The target is ribonuclease VapC24 from Mycobacterium tuberculosis.

Target sequence: MLSIDTNILLYAQNRDCPEHDAAAAFLVECAGRADVAVCELVLMELYQLLRNPTVVTRPLEGPEAAEVCQTFRRNRRWALLENAPVMNEVWVLAATPRIARRRLFDARLALTLRHHGVDEFATRNINGFTDFGFSRVWDPITSDG

Starting nanobody, numbered sequentially along the chain: QVQLQESGGGLVQAGGSLRLSCAASGSTFITGASGWYRQAPGKEREFVAAIDRTGKAKYRDSVKGRFTISRDNAKNTVYLQMNSLKPEDTAVYYCAAAIEVRGISGFYWGQGTQVTVSS

Co-folded model of the target and the binder:
């Protein structure tokens, strides 16, 4: 089962960035697959970024940003993944000396995805996700697939 | 109320060629990424090819080198040129499009066109 990180979805929604076309083509490639899952943690982050004028040139209003997220949630072929009971493992990781603050959020997402049986993860941040037991972590924007 | 319509399917001998077309109807153009899927009887729908707004293409490995996806923005049409056809290519072929107003506002599908490759 494959899942998609927030940064890919964000580029697909931002026509003003150079990454848009590759991200949109990747989403068309995924749209008809029955083995794709999207996590609600990713969609909540997407909502926040779409409304942030330092992230997007034309930030969306709340109803518009919610509708974008609902578009992904309404794809009948994709699974929607909720949270998972992974926080004990996250807090063990949190005690790592010099751990970056962002690392905890990436760890929660990765462990949640793994709990639900996701084994392939598409992301711009390959290095952030290589240590969680995915069989494949790749950047679909710089890769032909 | 975007409708996608495929055409150009049919019966062809192994080694032959077909060109599929996908046109959007109504007042909305296909302005974003588009692609082709196929579904053989008793099998799951599978990705064939995708093309972005700039014309950059991606292909399923089994069709790479034989199939070419292209687009004509003036005609609001996406094409799939299929060469060196094999019996394994027999399927219903579906056009897919991301319709972009401010970003992707949905994934739309055509009704499909039958391609049959006889040995």
């Amino acid at each position: 089962m494959l899942s998609i990180d927030t940064n890919i979805l964000l580029y697909a929604q931002n026509r003003d960035c150079p990454e848009h076309d590759a991200a949109a083509a990747f989403l068309v490639e995924c749209a008809g697959r029955a083995d794709v899952a999207v996590c609600e943690l990713v969609l909540m982050e997407l909502y926040q970024l779409l409304r942030n004028p330092t992230v997007v040139t034309r930030p969306l209003e709340g109803p518009e940003a919610a509708e974008v997220c609902q578009t992904f949630r309404r794809n009948r072929r994709w699974a929607l993944l909720e949270n998972a009971p992974v926080m004990n493992e996250v807090w063990v990781l949190a005690a790592t000396p010099r751990i970056a603050r962002r690392r905890l959020f990436d760890a929660r997402l990765a462990l949640t995805l793994r709990h639900h049986g996701v084994d392939e993860f598409a992301t711009r941040n390959i290095n952030g996700f290589t240590d969680f037991g995915f069989s494949r972590v790749w950047d679909p924007i710089t890769s032909d697939g | 109320q975007v409708q996608l319509q495929e055409s150009g399917g049919g019966l062809v001998q192994a080694g032959g060629s077909l060109r599929l077309s996908c046109a959007a109807s109504g007042s909305t153009f296909i302005t974003g990424a588009s692609g082709w899927y196929r579904q053989a009887p008793g099998k799951e729908r599978e990705f064939v090819a995708a093309i972005d707004r700039t014309g950059k293409a991606k292909y399923r490995d089994s069709v790479k080198g034989r199939f070419t996806i292209s687009r004509d923005n003036a005609k609001n049409t996406v094409y799939l040129q299929m060469n060196s056809l094999k019996p394994e290519d027999t399927a219903v072929y579906y056009c897919a499009a991301a319709i972009e107003v401010r970003g992707i506002s949905g994934f739309y599908w055509g009704q499909g066109t039958q391609v049959t490759v006889s040995s």

All structures and effects described here come from computation, and none has been measured in an experiment.

## Design 1: T31M, A50M and G103D

Each of these binder residues makes only glancing contact: T31 in CDR1 with target R15, A50 in CDR2 with target A25, and G103 in CDR3 with target A12, Q13 and R15. Together, the substitutions seem to diminish predicted affinity, so the starting nanobody remains the parent sequence, the best so far on which each design is built.

M50 rests against target A25 and D103 forms a salt bridge with target R58, while M31 finds no stable partner. The binder also shifts, and its framework Y37 loses hydrogen bonds to the target backbone at V28, E29 and G32, meeting target A31 and R77 instead. That trade may outweigh the new contacts, though no single substitution can be blamed.

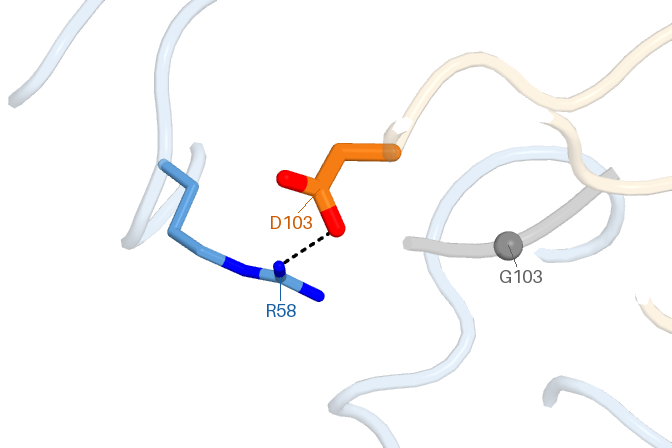
G103D beside target R58, with the parent overlaid on the new pose, the old side chain in gray, the new one in orange and the target in blue. In every panel, a dashed line is a polar contact in that particular model; the text counts only contacts that most of the models share.

## Design 2: K58F

Binder K58, in CDR2, forms a salt bridge with target E29. What K58F does to predicted binding is weaken it greatly, and the lysine stays.

The variant cannot be placed reliably on the target, so there are no new contacts to interpret. Phenylalanine has no charge to offer a glutamate, which makes the missing salt bridge a plausible cause.

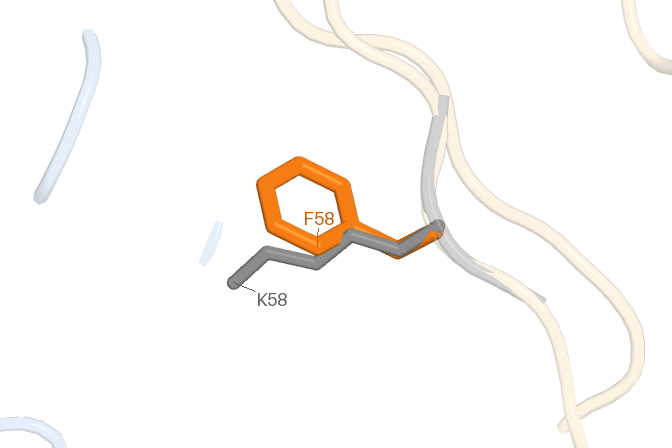
K58F, with the parent overlaid on the new pose and no target residue near enough to draw.

## Design 3: G103R

The CDR3 glycine that brushes target A12, Q13 and R15 now changes alone. The G103R variant is predicted to leave the binder less able to bind, although with some doubt, and it is set aside.

The arginine lies against target Q13, but binder E100 loses its salt bridge with target R15 and binder I104 loses contact with target A24. In this version of the loop, making room for a long side chain may disturb its neighbors.

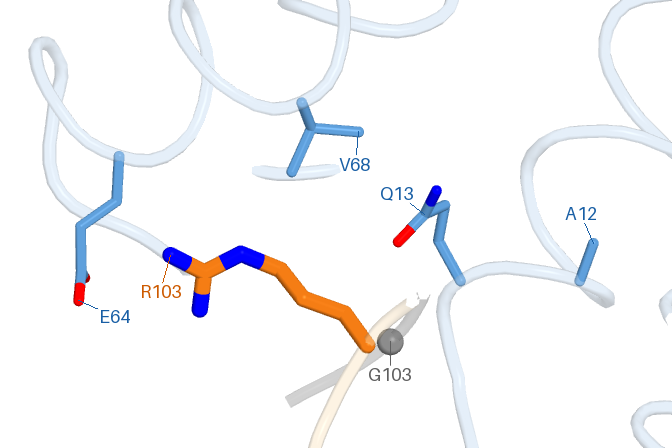
G103R with target A12, Q13, E64 and V68.

## Design 4: G32A

The binder's G32, in CDR1, has no lasting contact with the target. Comparing G32A with the parent sequence for predicted binding gives a large advantage to the variant, which becomes the new parent.

The added methyl group only grazes target H20 and A24. Elsewhere, binder F107 gains contact with target F72, and binder K58 hydrogen bonds to the backbone of target P140. These contacts hardly explain so large an effect. Alanine allows fewer backbone conformations than glycine, so it may steady CDR1 while fitting a small space.

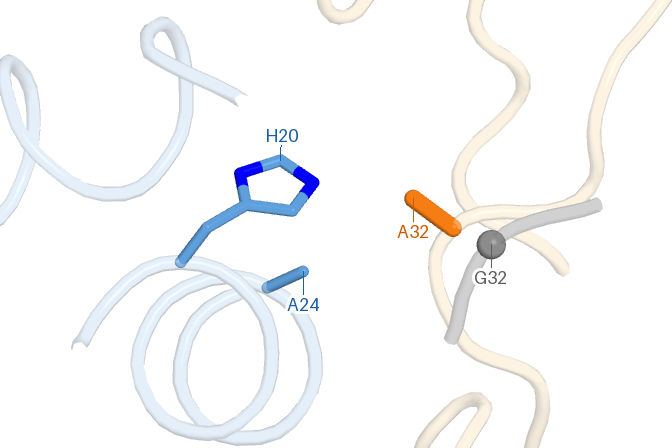
G32A with target H20 and A24.

## Design 5: D52E

Binder D52, in CDR2, sits against target D21. D52E seems to leave predicted affinity intact, and the parent sequence is unchanged.

The longer glutamate reaches target A22 as well, but puts its negative charge close to target D21. Extra contact and repulsion may roughly cancel.

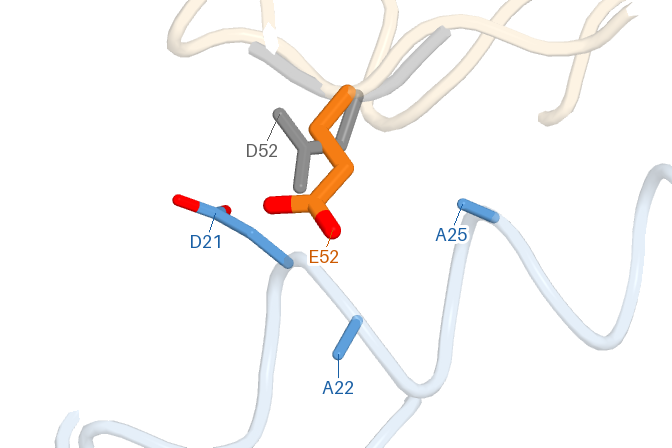
D52E with target D21, A22 and A25.

## Design 6: A33Y

Binder A33, in CDR1, nestles against A24, A25 and V28 on a target helix. The computed effect of A33Y on binding is to weaken it sharply, so alanine is retained.

The tyrosine touches target A25 and V28 and hydrogen bonds to target E29, but the binder moves. Its F47 leaves target E29, and its Y37 loses the hydrogen bond to the backbone of target G32. A small residue here probably lets the helix lie close to the framework, whereas a ring forces a poorer fit.

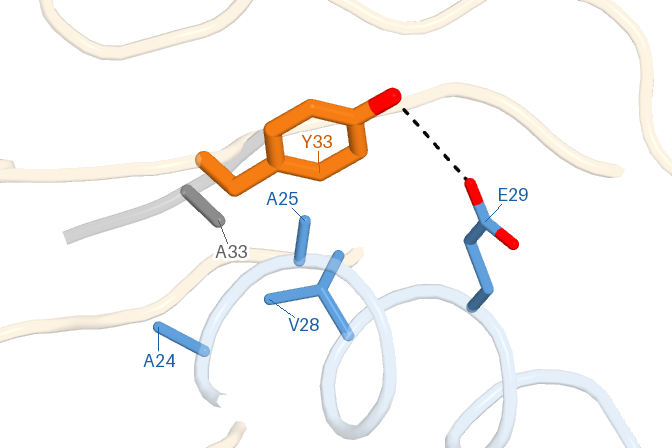
A33Y with target A24, A25, V28 and E29.

## Design 7: R53S

Binder R53, in CDR2, makes a salt bridge with target D21. The R53S variant is expected to be about as able to bind as the parent sequence, and it is not carried forward.

Serine stays in contact with target D21 through a hydrogen bond, and binder K56 gains a salt bridge with target D144. Either these compensate, or the original charge pair contributes little.

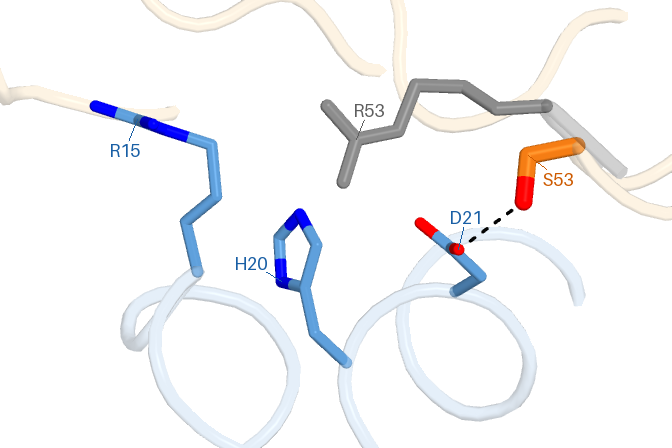
R53S with target R15, H20 and D21.

## Design 8: A33F, R53N and K58N

In the parent sequence, A33 meets target A24, A25 and V28, and R53 pairs with target D21. Binder K58 engages target E29 and the backbone of target P140. Set against the parent for predicted binding, this variant loses by a wide margin and is dropped.

No dependable arrangement of the complex emerges, and the three effects cannot be separated. Still, the design repeats two features of earlier poor variants: a ring at binder position 33 and the removal of lysine at 58.

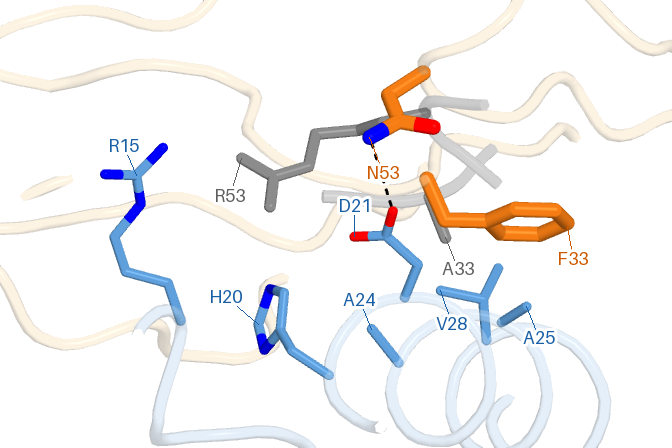
A33F and R53N with target R15, H20, D21, A24, A25 and V28.

## Design 9: I104V, S105I and G106R

In CDR3, the backbone of I104 hydrogen bonds to target Q13, while S105 and G106 skim target T71. The three substitutions seem to enhance predicted affinity, and all enter the parent sequence.

I105 now supplies the backbone hydrogen bond to target Q13, and V104 lies against target E64, E67 and V68. R106 contacts target T71 and forms a salt bridge with target E67. The loop appears to rearrange, presenting both nonpolar surface and a positive charge to this acidic helix. The credit belongs to the group.

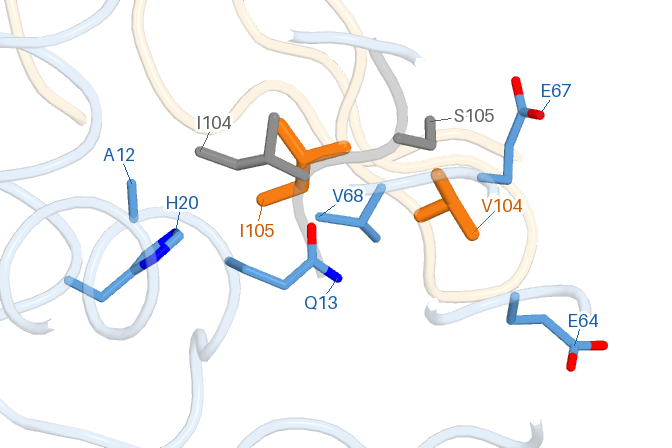
I104V and S105I with target A12, Q13, H20, E64, E67 and V68, the parent overlaid on the new pose.

## Design 10: A97L

Binder A97, at the base of CDR3, is just within reach of target V28. What A97L does to modelled binding is weaken it slightly, and alanine stays.

Despite its size, the leucine makes no consistent target contact. Binder F107 loses target W78, and binder G103 loses a backbone hydrogen bond to target Q13. The added bulk may nudge the loop without filling any space at the interface.

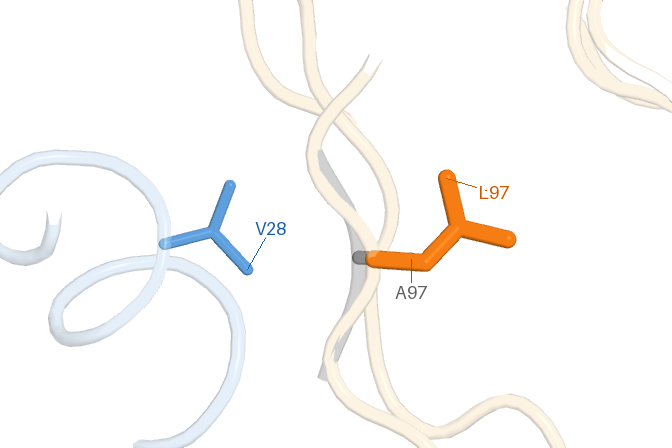
A97L with target V28.

## Design 11: A32F

Binder A32, in CDR1, lightly touches target H20 and A24. The A32F variant is predicted to leave the nanobody less able to bind, and it is not kept.

The ring presses against target R15 and H20, while binder I30 loses target R15 and binder F107 loses target W78. A large residue here seems to gain its contacts by displacing others.

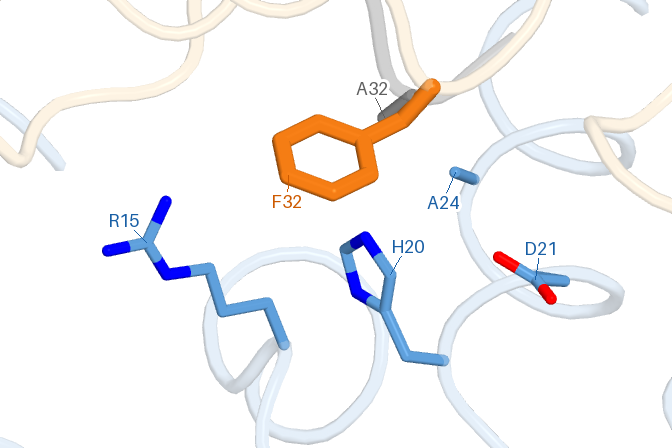
A32F with target R15, H20, D21 and A24.

## Design 12: G103R

This substitution returns in the altered CDR3, where the backbone of G103 hydrogen bonds to target Q13. Between G103R and the parent sequence, predicted binding slightly favors the variant, which becomes the parent.

The arginine now reaches target L60 and E64 and hydrogen bonds to the backbone of target R58, whose nearby positive charge may limit the benefit. The same substitution is probably unfavorable in design 3, so the changes at binder positions 104 to 106 have likely given it a better place to lie.

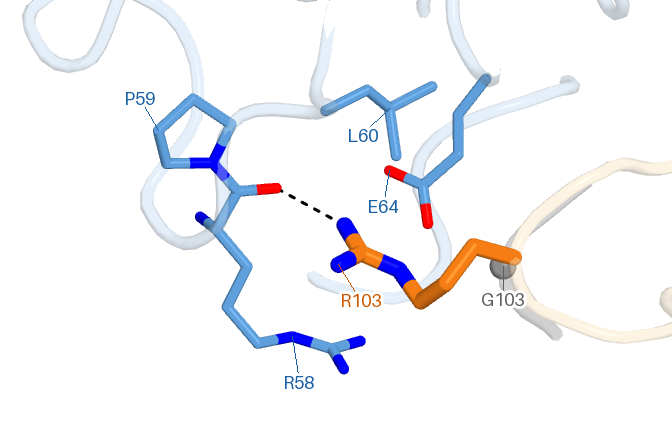
G103R with target R58, P59, L60 and E64.

## Design 13: A98L

Binder A98, in CDR3, makes marginal contact with target V28. A98L seems to raise computed affinity and is carried forward.

Leucine settles against target A24 and L27, plausibly filling a nonpolar gap that alanine leaves open. Binder I105 also gains contact with target A12 and a backbone hydrogen bond to target T71, although binder R103 and R106 give up some packing. Compare A97L, the same chemical change one position earlier: added bulk appears useful only where it can reach a suitable surface.

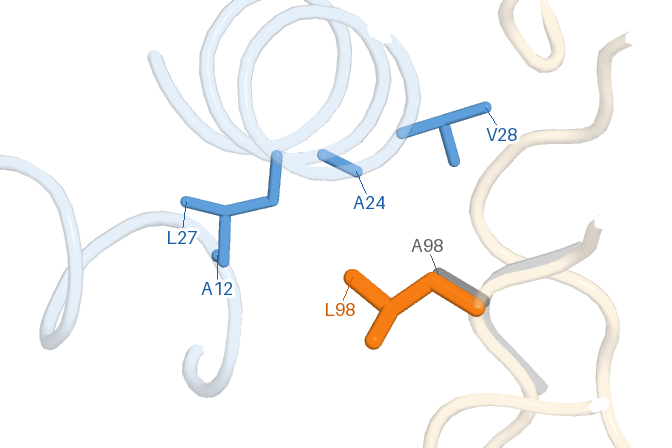
A98L with target A12, A24, L27 and V28.

## Design 14: A32R

The CDR1 alanine that grazes target H20 and A24 now becomes arginine. The predicted effect of A32R on binding is to weaken it, so the parent sequence stands.

The arginine contacts target R15 and H20, bringing like charges together, and binder R53 loses its salt bridge with target D21. Repulsion may contribute, but neutral phenylalanine also fares worse here, and both separate binder I30 from target R15. Size is the likelier common cause.

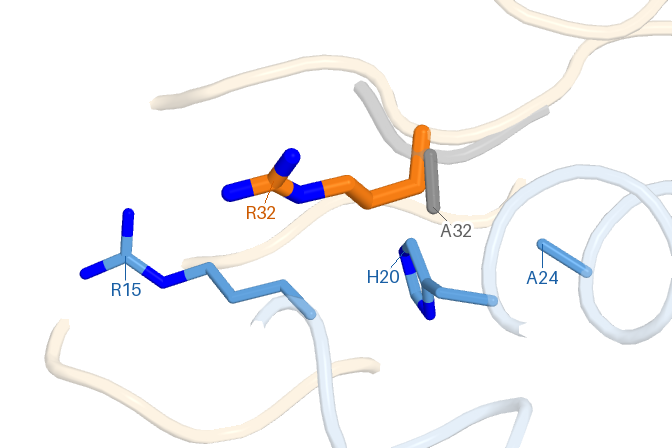
A32R with target R15, H20 and A24.

## Design 15: R106T

Binder R106, in CDR3, holds a salt bridge with target E67. The R106T variant is expected to be slightly less able to bind, and arginine is retained.

Threonine loses the charge pair and only brushes target T71. This isolates one position from design 9 and suggests that its salt bridge makes a modest contribution.

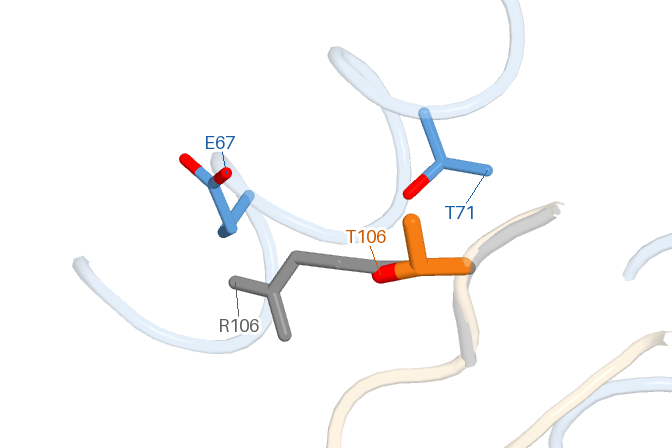
R106T with target E67 and T71.

## Design 16: E100R

Binder E100, in CDR3, lies against target R15 and forms a salt bridge with it. E100R versus the parent sequence is a tie in predicted binding, and the parent stays.

The arginine still contacts target R15 despite their like charges, and it hydrogen bonds to the backbone of target Q13. Binder E44 also gains a salt bridge with target R77. These gains may offset the charge reversal, or the original pair may be worth little, as is common for salt bridges exposed to water.

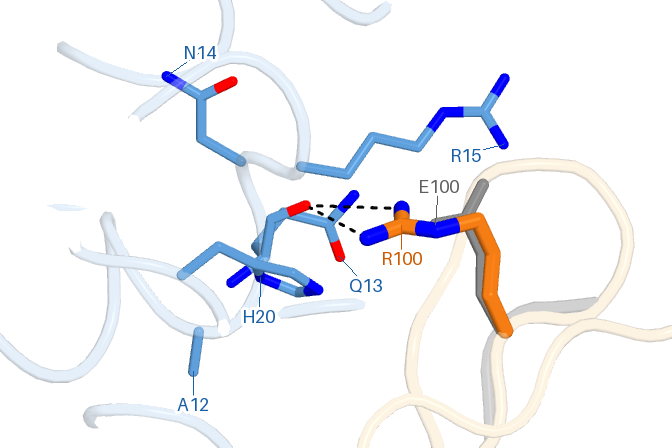
E100R with target A12, Q13, N14, R15 and H20.

## Design 17: R53N

Binder R53, in CDR2, pairs with target D21 while sitting near the like charge of target R15. R53N seems to leave modelled affinity about where it is, and it is not adopted.

Asparagine scarcely reaches target D21, but it also removes the repulsion. Together with R53S, this suggests a tolerant position, and it makes A33F and K58N the stronger suspects in design 8.

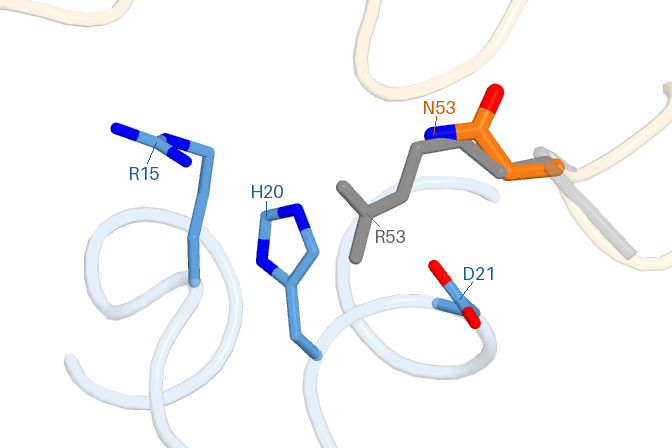
R53N with target R15, H20 and D21.

## What the target wants from a binder

The best design overall is design 13, which carries G32A, A98L, G103R, I104V, S105I and G106R. It is predicted to bind far better than the starting nanobody, and its interface is modelled with confidence.

Final sequence: QVQLQESGGGLVQAGGSLRLSCAASGSTFITAASGWYRQAPGKEREFVAAIDRTGKAKYRDSVKGRFTISRDNAKNTVYLQMNSLKPEDTAVYYCAALIEVRRVIRFYWGQGTQVTVSS

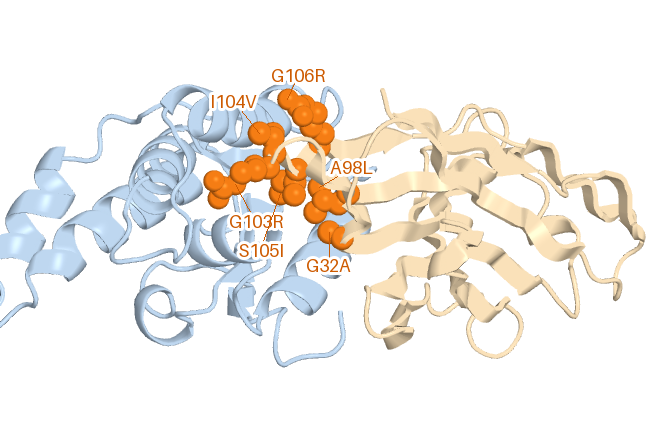
The whole final complex, with the target in pale blue, the binder in pale orange and the side chains that differ from the start as orange spheres.

The predictions favor a close, largely nonpolar fit along the target's A24 to G32 stretch. On the binder, that means alanine at 32 and 33 and leucine at 98, supported by aromatic residues that these designs never vary. Binder Y37 hydrogen bonds to the target backbone, F47 and W109 lie against the end of the helix, and F107 contacts a patch that includes target L27, F72 and W78.

The predictions also favor lysine at binder position 58, opposite target E29. In CDR3, they prefer valine at 104, isoleucine at 105 and arginine at 106 as a group, with a small further gain from arginine at 103 once that group is present. The salt bridges at binder positions 53 and 100 appear replaceable, and position 52 accepts either acidic residue.

The changes to avoid are glycine or a large side chain at binder position 32, an aromatic ring at 33, loss of the lysine at 58 and, more mildly, leucine at 97 or threonine at 106. Larger side chains are favored where they reach a compatible surface without moving the rest of the binder off the target helix.